Designing a minibinder against YegS

Our target is the putative lipid kinase YegS from Rhodobacterales: MCAKPLLLLNRKSAVRSDIRTIVKKLQLELELDVWVPWSGKQTRKLIKQAIKRGTTRVIGAGGDGTVNAVANAILRMDLGDTVDMGLVPLGTANDFARAFGDDGSDPEAALRRAVTGESKSIDLGRINGDVFVNVASGGYGAMITATTDVEIKRRLGGIAYTLAGVARLGELAPTKARVTLDGGETREVDLTIMAIGNSRFAGGGFDVTPLADVSDGKLDFAMLAAPGAVERRPDLRSLFEQDDLTEAFMYRAQFEKAVIETEAPYHINLDGEPMVNTRFEVDVLPGALRLVPPGKG

We start from this 73-residue minibinder: LEELVEIMKELLEIRDKLEEKLKKAGGEKRKEIKYALVLVYAAMFQVANAYSILQEAEDNGIPIEEVRRRHRQ

Modelled complex:
């Protein structure tokens, strides 16, 4: 290899002594250029400098947020066709790597794969010009507050507390929305909770969009209707009684392009990055990123 | 963050059990199980979104107060 791969090690991971040991060992063995970026801006700067030195591979070591930060940096610099991205899953959930069979249990093997493996092109999602790697989701705002009440969680148990909180949130006022997939029939819906998956998993193994595939040229839509909204809108009642569509009042569809228009401002996040709008233009970016697949494949 | 992942694991187990029961249920029992699944899926979506937001903030060193401001509802 003529140029060293760049390893960008997330700050939280860099303080772990086991990770430092692995990185030191393999840095000597594999000639890695190792940096711990301070910010997304520094991430872009480090990648730009490495490209000037001839680097064609950038490895993100961290959680799902590190995956997003590195992928976005490569794409913002229009390097998706020339720079390979590798992954070392070091986060708590590692949902993106999980879709490839890597649970984060062997960081040394993951780093070796990221350095020496062959890349393949994967698709990314885009909403209003902003790119996401894993999942975009919306339709809630109070859960962050609820998850910070540690004293109540300990007294009631995590699962009972979470279900009680959701039962209260299940009465969230839906927003009226119009959804058009691939230029087809526009459907009027009461939009509460939805997700758009480029990949499959979120939040520690929830298969939000179980048919999502990073290489099929499509994105996956999932929407959950509140039971009260179903009762007030008879036109949605058929979803409740259809077994193949309503195992949990879920509408699911695959698409290449979508337009979602909401009556009121709707809050989403793209891999954790906030966005609020009344109009969302969604499309797949087929083959936009060259990825060295984590895990066995 | 670890607490959210553990909560998700519990929710997934409950989801799986309810889905097995749904395959065998009919009538009013089926409606009750579907309602319970709606609540479990809503909880899973909420946990997943909270995790995604907090993980991104942690990776970028964003304080919790700023996270709440960015995602204010």
């Amino acid at each position: 290899m003529c140029a060293k791969p760049l390893l960008l090690l997330n700050r939280k991971s860099a303080v772990r002594s086991d990770i430092r040991t692995i990185v030191k060992k393999l840095q000597l063995e594999l000639e890695l250029d190792v940096w711990v970026p301070w910010s997304g801006k520094q991430t872009r700067k480090l990648i730009k400098q490495a490209i000037k030195r001839g680097t064609t591979r950038v490895i993100g070591a961290g959680g799902d947020g590190t995956v997003n930060a590195v992928a976005n940096a490569i794409l913002r610099m229009d390097l998706g066709d020339t720079v390979d991205m590798g992954l070392v899953p070091l986060g708590t959930a590692n949902d993106f790597a999980r879709a490839f069979g890597d649970d984060g249990s062997d960081p040394e093997a993951a780093l070796r794969r990221a350095v020496t493996g062959e890349s393949k092109s994967i698709d990314l999602g885009r909403i209003n010009g902003d790119v996401f790697v894993n999942v975009a989701s919306g339709g809630y705002g109070a859960m962050i507050t609820a998850t910070t009440d540690v004293e109540i969680k300990r007294r009631l148990g995590g699962i009972a507390y979470t279900l009680a909180g959701v039962a209260r949130l299940g009465e969230l006022a839906p927003t009226k929305a119009r959804v058009t997939l691939d230029g087809g029939e526009t459907r009027e819906v009461d939009l509460t909770i939805m997700a758009i998956g480029n990949s499959r998993f979120a939040g520690g193994g929830f298969d939000v969009t179980p048919l999502a595939d990073v290489s099929d040229g499509k994105l996956d839509f999932a929407m959950l209707a509140a039971p009260g909204a179903v009762e007030r809108r008879p036109d949605l009642r058929s979803l409740f009684e259809q077994d193949d569509l309503t195992e949990a009042f879920m509408y699911r569809a695959q698409f290449e392009k979508a337009v979602i228009e909401t009556e009121a401002p709707y809050h989403i996040n793209l891999d954790g990055e906030p966005m609020v709008n009344t109009r969302f233009e969604v499309d797949v970016l087929p083959g936009a990123l060259r990825l060295v697949p984590p895990g066995k494949g | 963050l670890e607490e959210l992942v553990e909560i998700m694991k519990e929710l997934l187990e409950i989801r799986d059990k309810l889905e097995e029961k749904l395959k065998k249920a009919g009538g009013e029992k089926r409606k009750e199980i579907k309602y319970a699944l709606v609540l479990v899926y809503a909880a899973m979506f909420q946990v997943a979104n909270a995790y995604s937001i907090l993980q991104e903030a942690e990776d970028n060193g964003i304080p919790i107060e700023e996270v709440r401001r960015r995602h204010r509802q």

Every structure and every effect on binding here is a computer prediction, not a laboratory measurement.

The first variant, E3R+E19P+Y51F, ranks lower than the starting design, our incumbent. Binder Y51 rests against target A93 and G203, hydrogen-bonding to the A93 backbone. Phenylalanine lacks the hydroxyl for that bond, and the binder docks differently, with F51 against target L245 and F249. Positions 3 and 19 make no lasting contact, but proline could disturb the first helix, so we cannot blame Y51F alone.

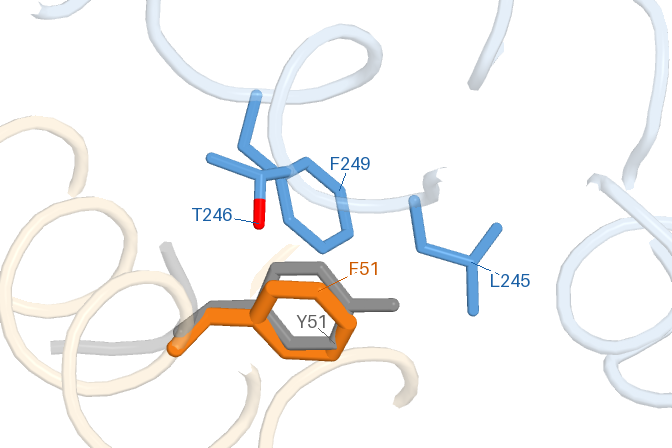
Y51F near target L245, T246 and F249, with the old binder laid onto the new pose; in close-ups, old side chains are gray, new ones orange and target residues blue. Each close-up shows one of several predicted models, with close polar atoms joined by dashes; a bond that most other predictions lack is treated as absent in the text.

I7S+N49L is predicted to weaken binding greatly. In the incumbent, I7 lies against target G158 and T162, while N49 hydrogen-bonds to target S137 and N269. Serine offers less nonpolar surface, and leucine's side chain cannot make those bonds. Either loss might explain why this variant cannot be placed reliably on the target.

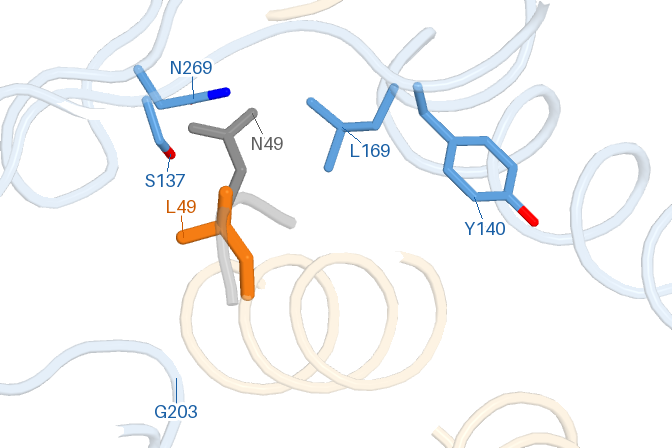
N49L, with target S137, Y140 and N269.

With L11V+L39P+S52N, predicted binding is essentially unchanged, and the incumbent stays. The smaller V11 still reaches target I159, and binder position 39 only grazes the target, as leucine or proline. N52 gives up serine's hydrogen bonds to target N269 and the G272 backbone, which suggests that they are dispensable.

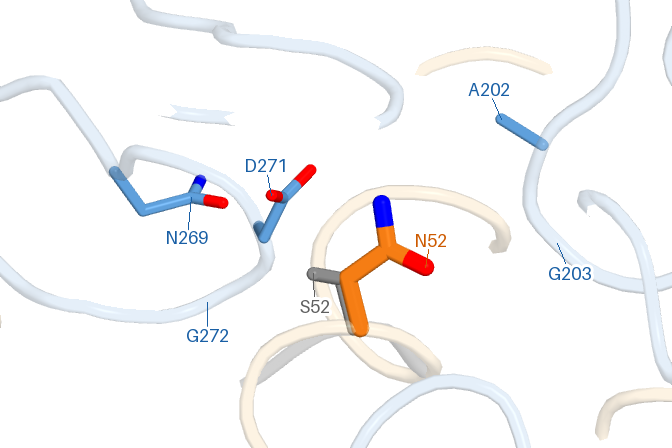
S52N among target N269, D271 and G272.

R15N+A43V is expected to hurt. Binder R15 forms a salt bridge with target D207, which a short, neutral asparagine cannot reproduce. The binder adopts another pose, and V43 lacks the contact that alanine has with target V166. The bridge may help orient the first helix, though these swaps are not separated.

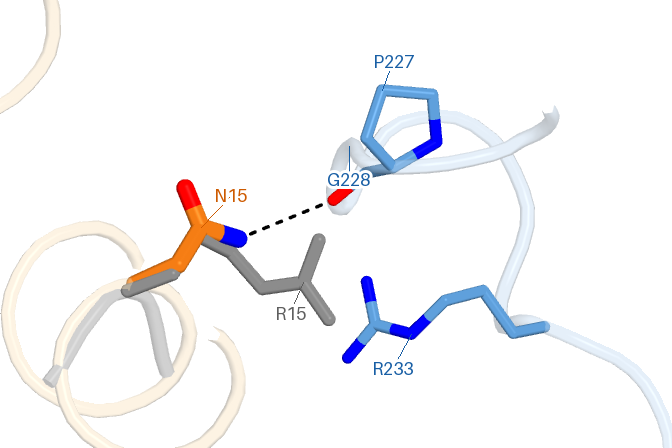
R15N near target P227 and R233, with the old binder laid onto the new pose.

Predicted binding is weaker for I7Y+M44I. Binder position 44 keeps its contact with target F206, but Y7 trades target G158 and T162 for Y161. Further along the first helix, E10 and L12 lose contacts and R15 loses its salt bridge. Perhaps the bulky ring keeps that helix from seating, a cost that new contact between binder L37 and target L245 does not repay.

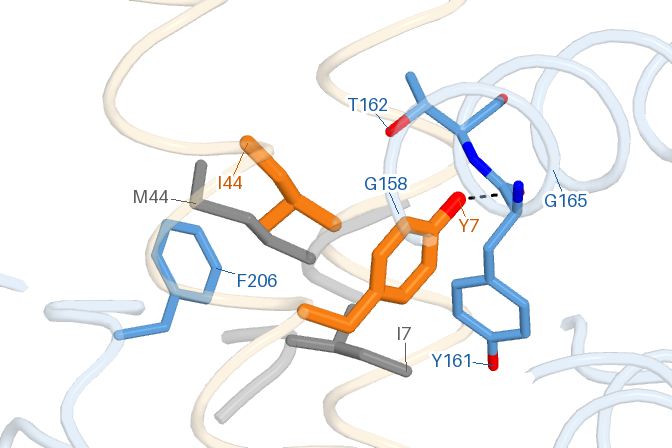
I7Y+M44I, with target G158, Y161, T162 and F206.

L22K+Q55A ranks far lower. In the incumbent, L22 just brushes target E247, and Q55 skims target D64, G65 and T92. Yet with a charge added at one position and a polar side chain trimmed at the other, no dependable binding arrangement emerges. Such faint contacts do not explain so large a drop.

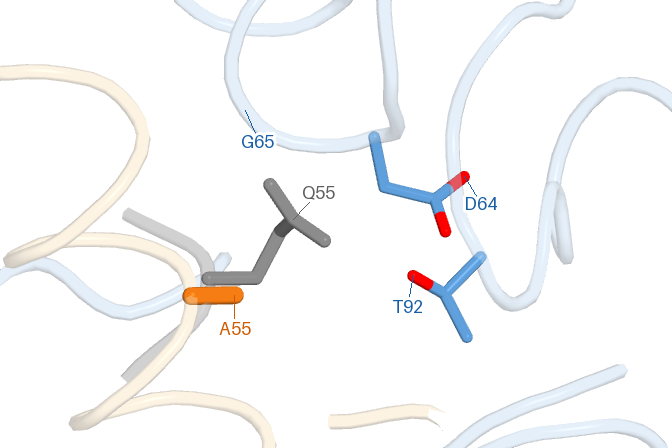
Q55A beside target D64, G65 and T92, with the variant laid onto the earlier design's pose.

E19I+K31E+F45I is predicted to diminish binding sharply, leaving the pose uncertain. Binder E19 and K31 have no regular partners on the target, whereas F45 nestles among target I193, A195, F206, V208 and M250. A smaller, branched isoleucine plausibly underfills this hydrophobic pocket, although the other swaps could contribute.

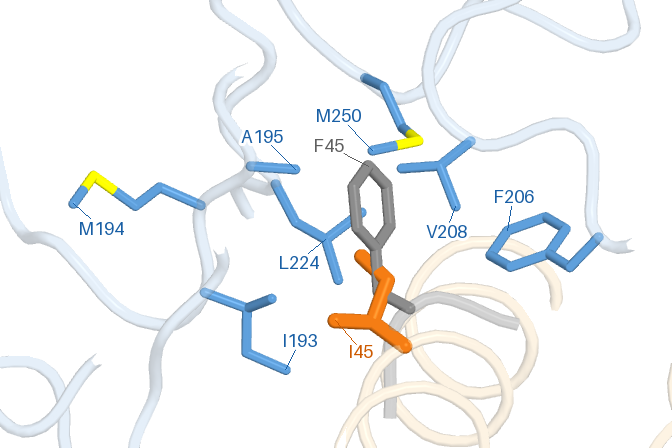
F45I, with target I193, A195, F206, V208 and M250.

N49D+Q55E is predicted to strengthen binding and becomes the incumbent. Aspartate, unlike leucine, preserves the polar character of position 49, and it keeps the hydrogen bond to target N269. E55 now bonds to the backbone of target D64 and G65, while binder D59 gains a bond to the target's G63 backbone. Backbone NH groups are good partners for carboxylates, which may outweigh the repulsion between E55 and target D64.

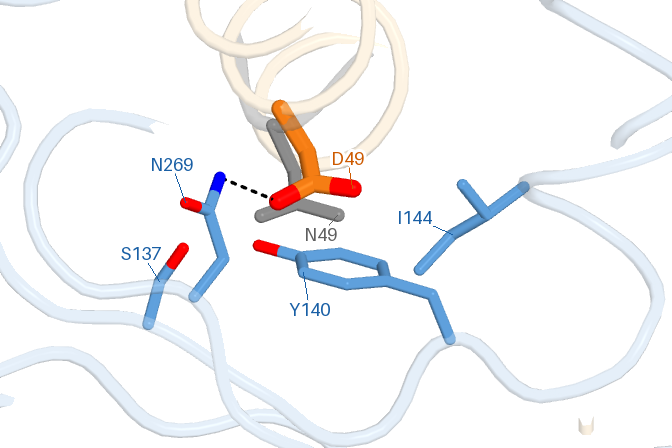
N49D beside target S137, Y140 and N269.

Built on that design, A48P+G61D is expected to hurt badly. P48 keeps alanine's contact with target A202 and adds G203, but the pose shifts and binder Y51 loses its own hold on G203. Position 61, in a binder loop, stays at the fringe of target R11. Proline cannot donate a backbone hydrogen bond, so distortion of the second helix, here at the center of the interface, is a reasonable suspect.

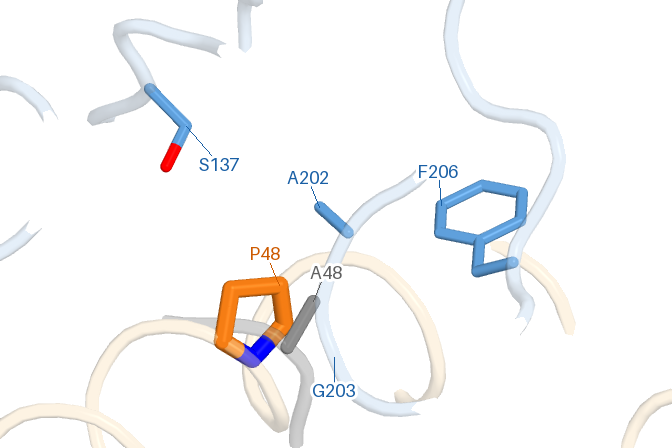
A48P, with target A202, G203 and F206.

L1I+L39F+G61R ranks lower than the incumbent. I1 sits more snugly on target T92, and F39 reaches target P227 as well as V166. However, R61 puts a positive charge near target R11, and binder V5, Y51 and E55 each lose some packing. Those costs may exceed the gains.

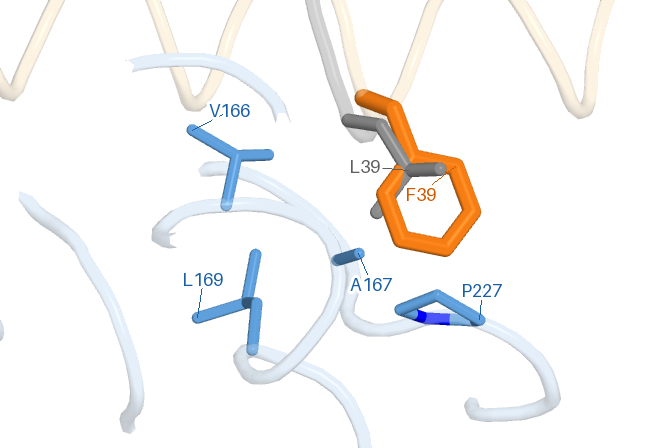
L39F near target V166 and P227.

For K34Q+A43S+E56Y, predicted binding is stronger, so we carry all three swaps forward. Binder E56 sits near a like charge, target E273. Tyrosine removes that repulsion, hydrogen-bonds to E273 and lies against target N68 and G272. Positions 34 and 43 remain marginal, making E56Y the likeliest contributor, though it is not tested alone.

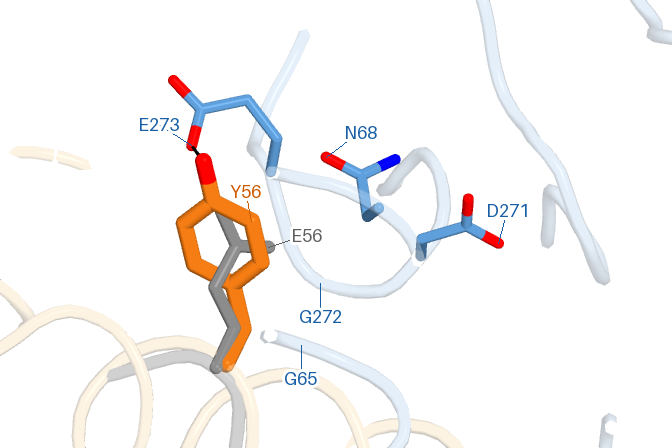
E56Y, with target N68, G272 and E273.

E3V+Y41R+A42I is predicted to weaken binding. The ring of binder Y41 leans on target F206, F249 and M250, whereas arginine leaves this greasy patch for target T246. V3 picks up target R154, and I42 meets target L169 and L224, but these additions apparently cannot replace the aromatic packing and the contacts lost by binder L12, L37 and V38.

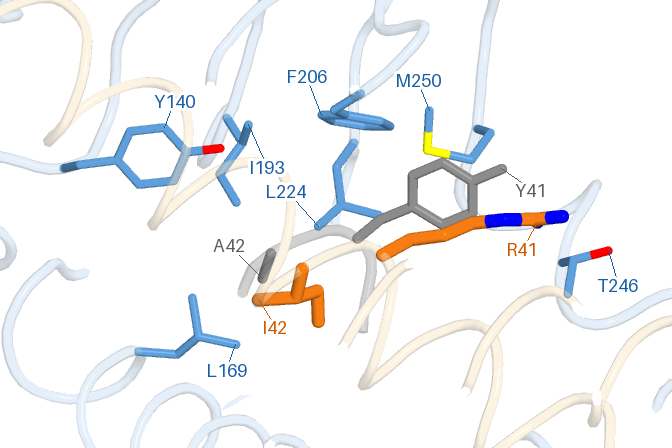
Y41R+A42I among target L169, F206, L224, T246 and M250.

V38F+S52N+R68A ranks about level with the incumbent and is not kept. F38 extends valine's contacts to target A225 and A226, position 52 remains loosely engaged, and position 68 has no consistent partner. Meanwhile, binder R70 loses a salt bridge to target E273. Gains and losses may cancel, so covering more surface is no guarantee of progress.

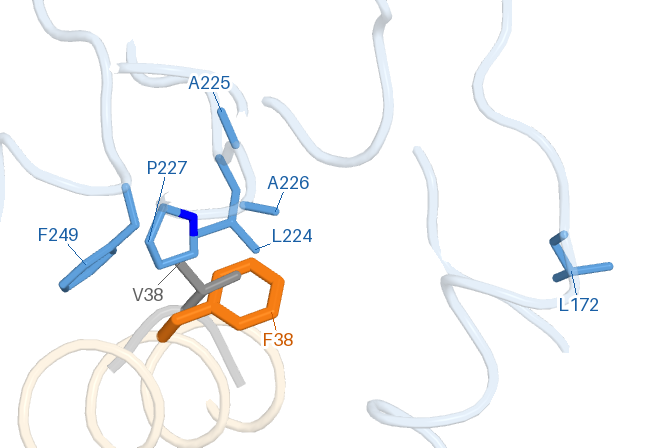
V38F, with target L224, A225, A226, P227 and F249.

L4P+D59E+H71W is predicted to boost binding, giving us a new incumbent. Where histidine meets only target P274, the broader W71 also covers target H267, I268 and N269. E59 keeps a hydrogen bond to target T66 but sheds aspartate's bonds to target N10 and the nearby backbone, and binder Y56 loses its bond to target E273. P4 makes little contact and lies near the start of its helix, where proline is more easily tolerated. Tryptophan's packing may well drive the gain, but the swaps arrive together.

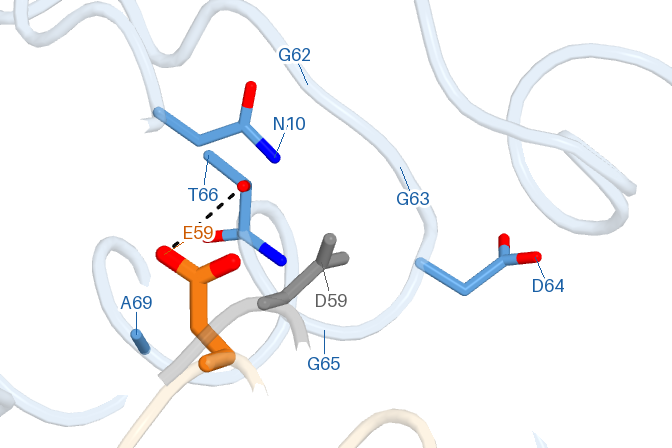
D59E beside target N10, G63, G65 and T66.

Predicted binding is much weaker with L39Y+I53H+N60L. Binder I53 rests on target N269 and G272; histidine adds a hydrogen bond to the G272 backbone and reaches target P274. Yet the pose shifts, and binder I7 and L11 lose their contacts with target G158 and I159. Positions 39 and 60 touch only lightly before and after, so the contacts do not tell us which swap moves the binder.

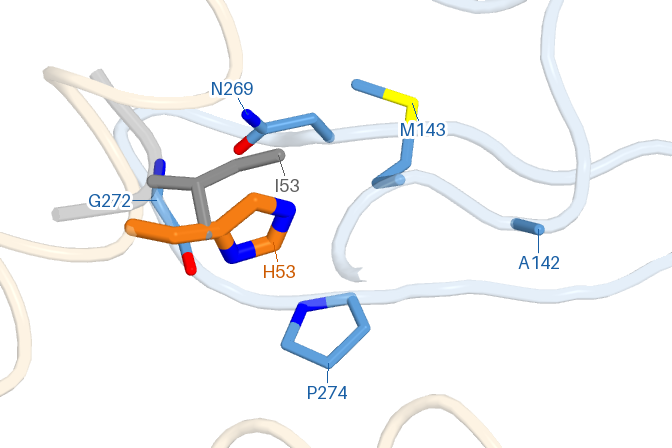
I53H, with target N269, G272 and P274.

L39I+R68L leaves predicted binding about where it is. I39 settles closer against target V166, and L68 finds target T147, where arginine has no stable contact. These peripheral additions seem to matter little, and the incumbent stands.

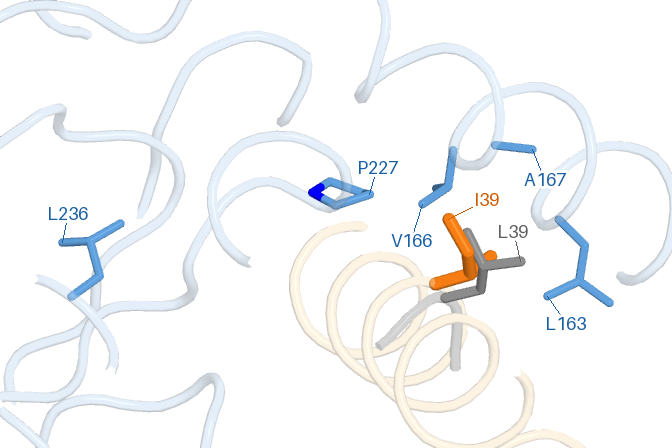
L39I near target L163, V166 and A167.

The best design overall therefore carries L4P+K34Q+A43S+N49D+Q55E+E56Y+D59E+H71W. It ranks far higher than the start, and its interface is predicted with confidence.

Here is its sequence: LEEPVEIMKELLEIRDKLEEKLKKAGGEKRKEIQYALVLVYASMFQVADAYSILEYAEENGIPIEEVRRRWRQ

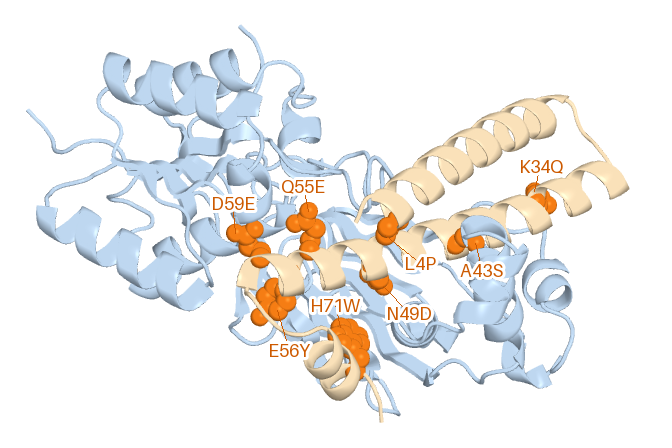
The whole final complex, with the target pale blue, the binder pale orange and side chains that differ from the start as orange spheres.

So what does this target want? The predictions favor a hydrophobic center around target F206, with aromatic rings at binder positions 41 and 45, supported by M8, L12 and M44. Along the first helix, they favor aliphatic side chains at 7 and 11, against target G158 and I159, and arginine at 15 opposite target D207. On the second helix, they favor keeping alanine at 48 and tyrosine at 51, whose hydroxyl reaches the target's A93 backbone.

Beyond that center, the favored binder has a short hydrogen-bonding side chain at 49, here aspartate, for target S137 and N269, and carboxylates at 55 and 59 for the target loop containing G65 and T66. It keeps isoleucine at 53 and lays large aromatics at 56 and 71 over the target's stretch from H267 to P274. Binder positions 38, 52 and 68 appear more forgiving.

Because the swaps come in groups, each preference is an inference. With that caution, the predictions argue against removing the central aromatics, making 49 nonpolar, putting serine or tyrosine at 7, placing proline at 48, or setting like charges at 56 and 61 against target E273 and R11. They favor new contacts that leave the pose intact, since every variant here that shifts or loses it ranks lower.